Researcher: The surface our binder covers on RutF, an FMN reductase (NADH) from Pseudomonadota, is a set of largely hydrophobic strands bordered by loops and helices. The binder has 63 residues and two helices.

The target sequence is: MSTSSKLQLKTGSSMPRDNSSSEETLGLNRESFRNAMARLGGAVNVVTTDGPAGRGGFTATAVCSVSDTPPTLLVCLNRSASVYDLVKANGKICVNTLSPGQEDIAAIFGGKTPMTERFAVGTWSESRTGVPVLTNAVINFECSIVHSVEMGTHDVLFCRVLAADVDMTAGGLVYFDRRFHGLAASSPA

The starting binder is: MTEDDYLQEQALMNQLIERSVRRLNAKYADGNGTEEDWLREFAADMAEPGKFIAALRAYMESS

How do they fit together?

Modeller: Every structure and binding effect here is computed, and none is measured. Binder helix 1 runs along the target's A60 to C64, while helix 2 covers its V149, V156 and F158 and reaches the helix carrying its R30. Each step is compared with the reference, the best design so far.

Researcher: What does L to V at position 16, in helix 1, do?

Modeller: It is predicted to be neutral, so leucine stays. The smaller valine still rests against target M151, though elsewhere the binder loses contacts with target T61.

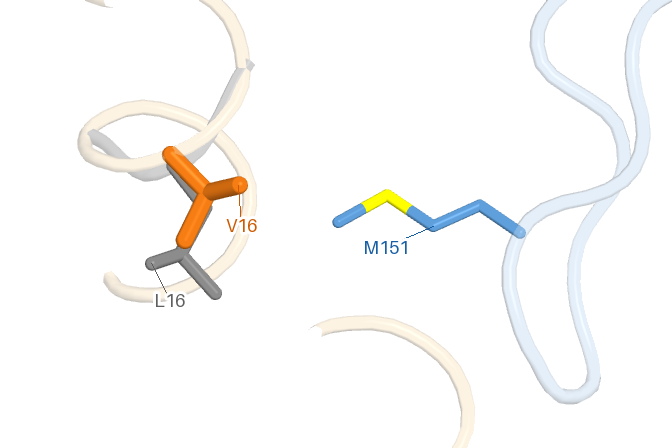
L to V at position 16 beside target M151, with the old side chain gray, the new one orange and the target blue. Each close-up shows one of several predicted models, with close polar atoms joined by dashes; the description keeps to bonds found in a majority of the models.

Researcher: And L to F at position 16?

Modeller: The predicted effect is positive, and F16 joins the reference. Its partner is still target M151. Aromatic rings pair well with methionine's polarizable sulfur, which may explain the advantage over leucine and valine.

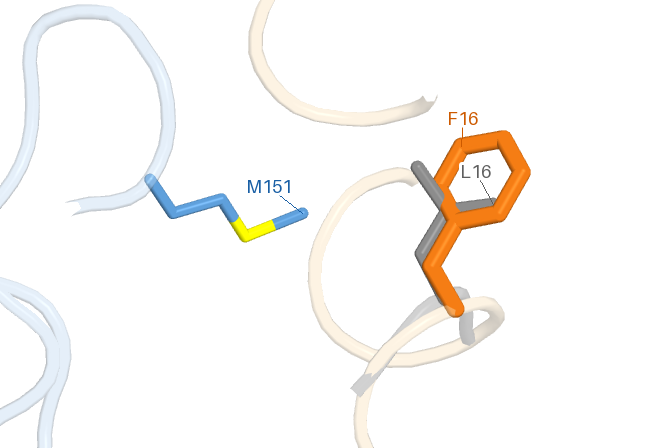
L to F at position 16, with target M151.

Researcher: What about E to L at position 9 with Q to R at position 15, both in helix 1?

Modeller: The pair is predicted to be neutral and is dropped. Position 9 grazes target H154 either way, with leucine also brushing M37, while arginine loosens position 15's contact with target L40. Neither new side chain finds a close partner.

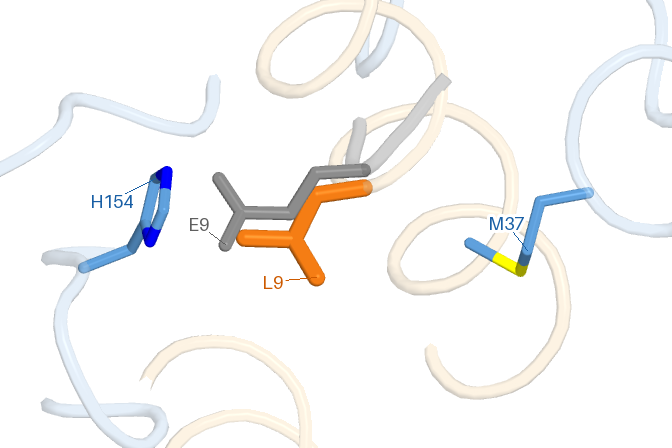
E to L at position 9, with target M37 and H154.

Researcher: Q to W at position 10 in helix 1, with F to I at position 42 in helix 2?

Modeller: That is predicted to be strongly deleterious, so the reference stands. Binder Q10 normally hydrogen-bonds to the target backbone at T61 and A62, and F42 lies against target V149, V156 and F158. The variant cannot be placed reliably, leaving its contacts unknown. Disrupting either site could be responsible.

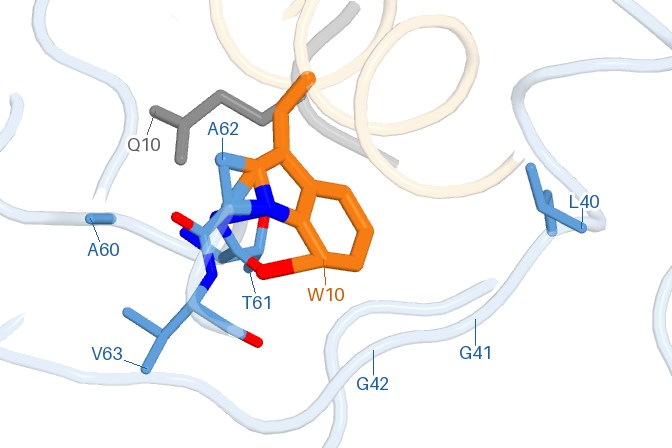
Q to W at position 10, with target residues including A60, T61 and A62.

Researcher: I to V at position 17, in helix 1?

Modeller: The prediction is neutral, and isoleucine remains. Both side chains meet target L74 and M151, so this hydrophobic patch seems to tolerate one carbon fewer.

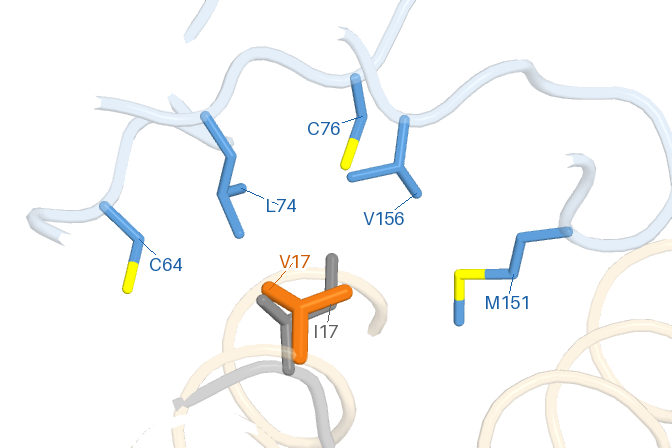
I to V at position 17, with target residues including L74 and M151.

Researcher: M to K at position 1, at the binder's tip, with F to Y at position 42?

Modeller: The predicted effect is strongly negative, and neither is kept. Binder M1 only skims target K112, whereas F42 sits on the hydrophobic strands. No dependable arrangement emerges for the variant. Burying tyrosine's hydroxyl could be costly, and both steps altering F42 fare badly, but neither isolates it.

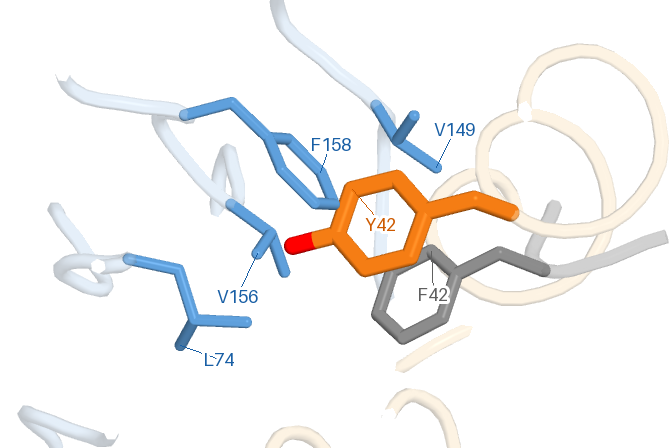
F to Y at position 42, overlaid on the earlier design's pose, with target L74, V149, V156 and F158.

Researcher: Y to N at position 59 and M to N at position 60, near the end of helix 2?

Modeller: Together they are predicted to be neutral and are not adopted. Position 59 gives up target L9 and most of its contact with R30. Position 60 trades packing against target R34 and M37 for a hydrogen bond to R34, which may offset the losses.

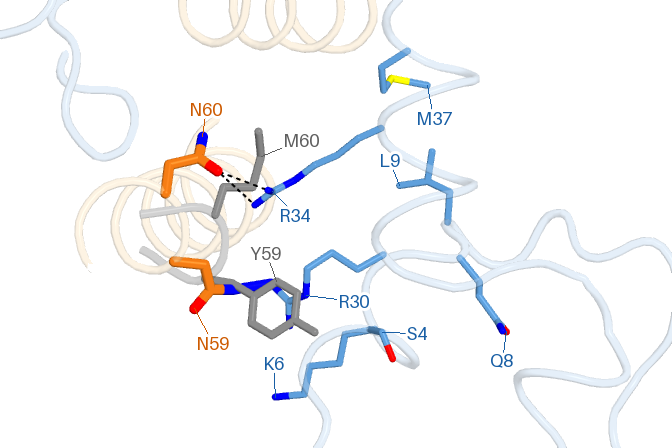
Y to N at position 59 and M to N at position 60, with target residues including R30, R34 and M37.

Researcher: E to F at position 3, early in helix 1?

Modeller: This is predicted to be beneficial, and F3 is carried forward. Glutamate leans on target G110, while phenylalanine also reaches target A106, A107, Y175 and F180. The ring probably suits this nonpolar, partly aromatic patch better than a charge does. Binder D4 also gains a salt bridge to target R178.

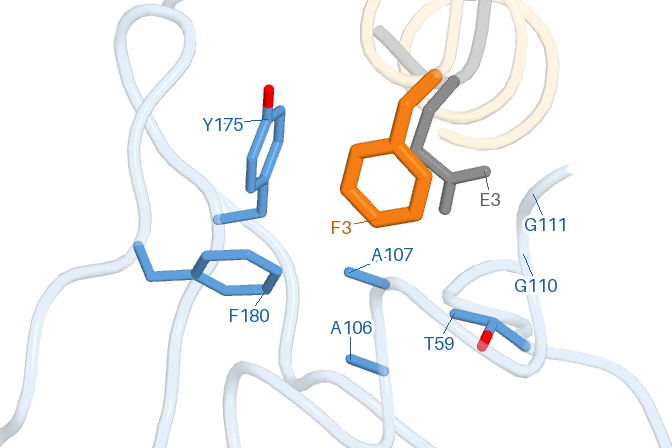
E to F at position 3, with target residues including A106, G110, Y175 and F180.

Researcher: M to Y at position 46, in helix 2?

Modeller: A large negative effect is predicted, so methionine stays. Both residues contact target M151, and the contacts do not explain the drop. Perhaps a flexible chain fits where a rigid ring does not.

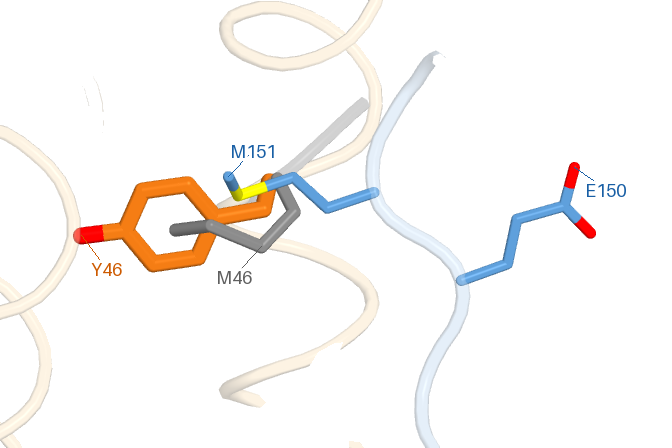
M to Y at position 46, with target E150 and M151.

Researcher: G to Q at position 50, further along that helix?

Modeller: It is predicted to be deleterious and is set aside. Glycine hardly reaches target M151 and G152, whereas glutamine presses against both and hydrogen-bonds to the G152 backbone. However, binder F16 loses target M151 and binder Y6 loses target T59, suggesting that added bulk disturbs packing elsewhere.

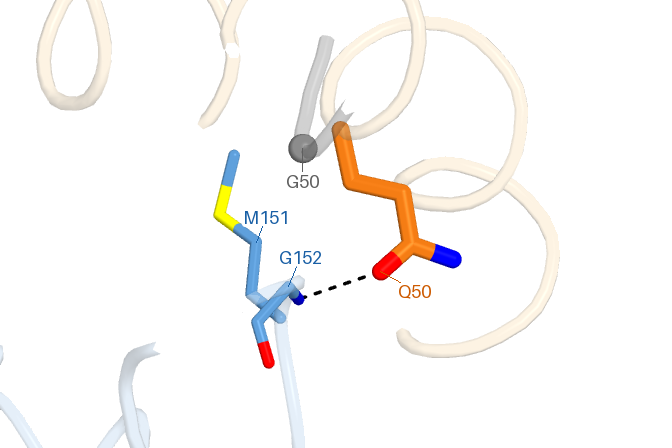
G to Q at position 50, with target M151 and G152.

Researcher: G to N at position 50, together with Y to W at position 59?

Modeller: The predicted effect is negative, and the reference is unchanged. Binder W59 adds target N29 and F33 to the R30 contact. Binder N50 bonds to the target's G152 backbone, and F16 again loses target M151. The resemblance to glutamine points toward position 50, though the edits are not separated.

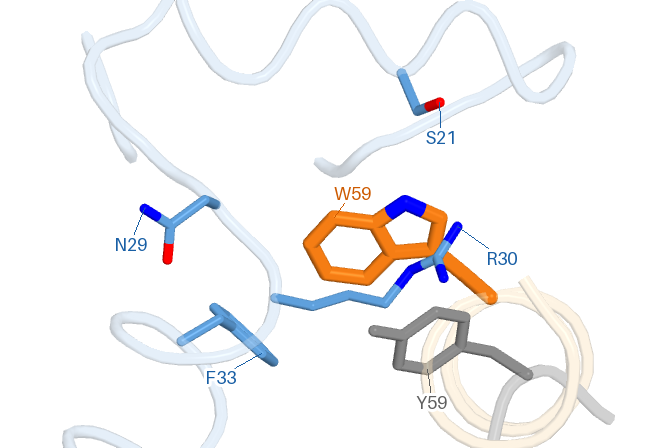
Y to W at position 59, with the old binder overlaid on the new pose and target S21, N29, R30 and F33.

Researcher: F to D at position 3?

Modeller: That is predicted to be deleterious, so F3 remains. Aspartate finds no lasting partner where the ring meets the patch around target Y175 and F180, and binder D4 loses its salt bridge. A short, charged group seems poorly suited there.

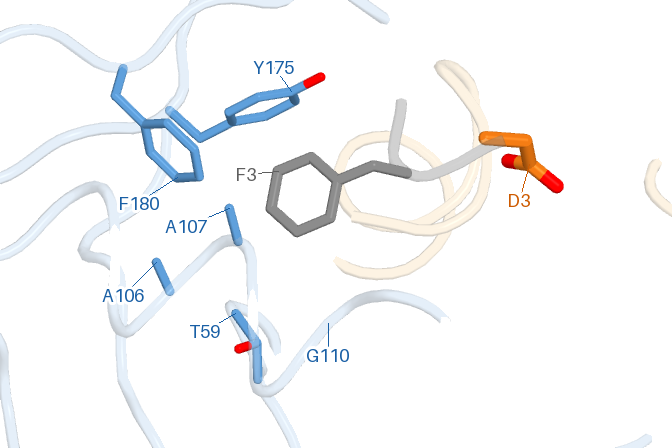
F to D at position 3, with target residues including G110, Y175 and F180.

Researcher: L to H at position 12, in helix 1?

Modeller: The predicted effect is neutral, and leucine is retained. Histidine keeps target M37 and adds F33, while binder Q8 loses target A38. An extra contact need not bring a gain.

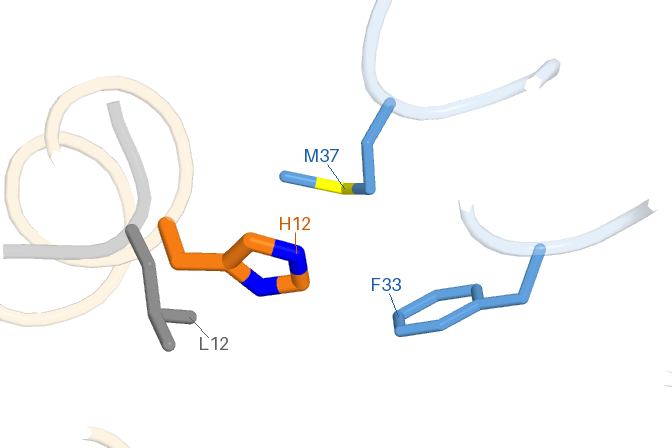
L to H at position 12, with target F33 and M37.

Researcher: E to Y at position 9, with Y to R at position 59?

Modeller: The pair is predicted to be deleterious and is discarded. Position 9 loses its hold on target H154, position 59 swaps packing against target R30 for a backbone hydrogen bond, and the binder shifts. Arginine may be unwelcome beside that positively charged residue, but either edit could be responsible.

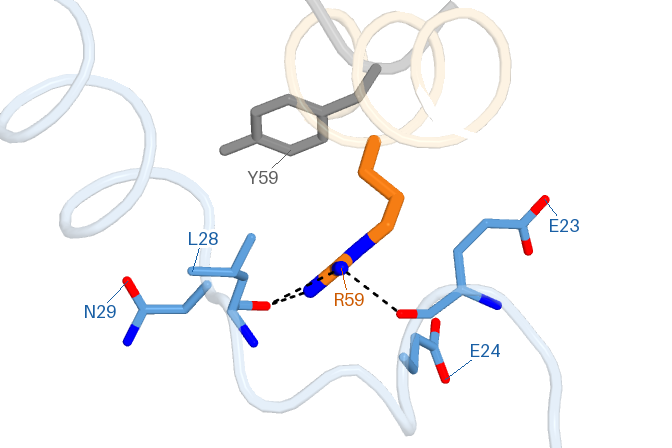
Y to R at position 59, with the old binder overlaid on the new pose and target E23, E24, L28 and N29.

Researcher: Q to D at position 8 in helix 1, with Y to W at position 59?

Modeller: The predicted effect is positive, and both enter the reference. Binder Q8 touches target A38, whereas D8 forms salt bridges with target R34 and R178, replacing binder D4's bridge to the latter. W59 keeps target R30 and adds E31. Charge pairing is a plausible cause, but neither edit is tested alone.

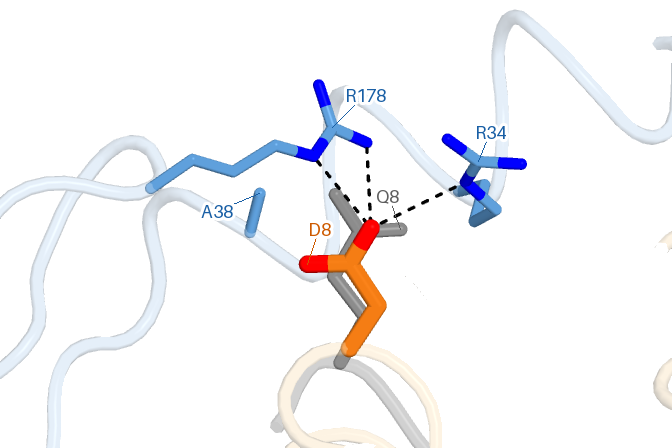
Q to D at position 8, with target R34, A38 and R178.

Researcher: L to N at position 7, in helix 1?

Modeller: It is predicted to be neutral, leaving leucine in place. Asparagine still meets target Y175 and replaces packing against target T61 with a hydrogen bond, apparently an even trade.

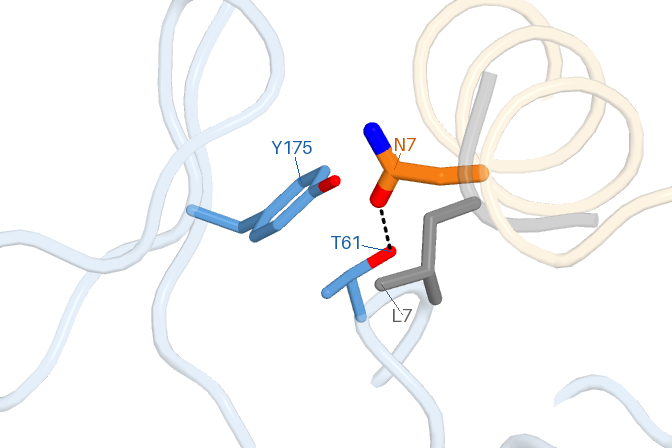
L to N at position 7, with target T61 and Y175.

Researcher: And F to D at position 3, on this reference?

Modeller: The predicted effect is again negative, and F3 stays. The ring's contacts with target T59, G110, Y175 and F180 dwindle to glancing ones with G110 and G111. Binder D5 and D8 also lose salt bridges to target R34 and R178, respectively, so the ring may steady this end of the helix.

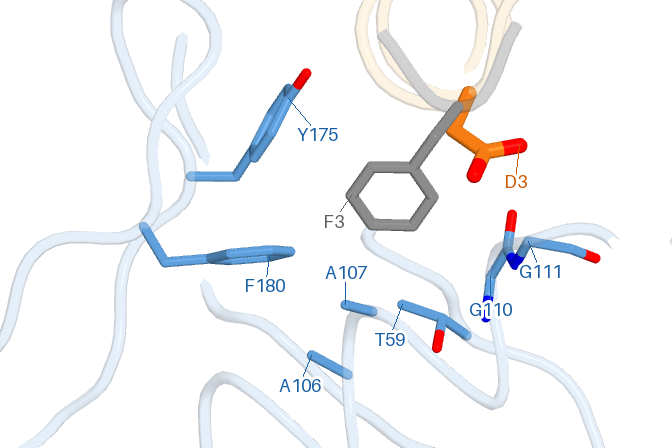
F to D at position 3, with target residues including T59, G110, G111, Y175 and F180.

Researcher: Which design comes out best overall?

Modeller: The one carrying F3, D8, F16 and W59, which is predicted to bind far better than the start, with a confidently modelled interface. Its sequence is: MTFDDYLDEQALMNQFIERSVRRLNAKYADGNGTEEDWLREFAADMAEPGKFIAALRAWMESS

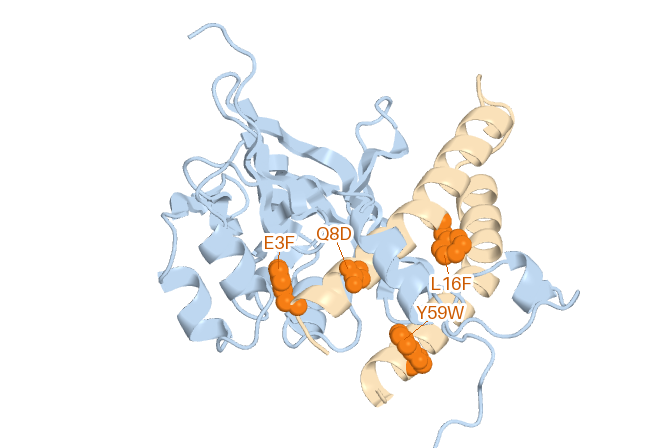
The whole final complex, with the target pale blue, the binder pale orange and side chains that differ from the start as orange spheres.

Researcher: So what does this target want from a binder?

Modeller: The predictions favor phenylalanine at binder position 3, against target Y175 and F180, and at position 16, against target M151. They also favor an acidic D8 near target R34 and R178 in combination with an aromatic W59. The modelled interface retains a polar Q10 bonding to the target backbone, a hydrophobic F42 on the strands, and flexible M46 and tiny G50 near target M151. Binder positions 7, 12 and 17 tolerate the alternatives tried.

The predictions argue against aspartate at position 3, tyrosine at 46 and added bulk at 50. They also discourage replacing Q10 or F42, or combining Y9 with R59, though that evidence comes only from paired edits.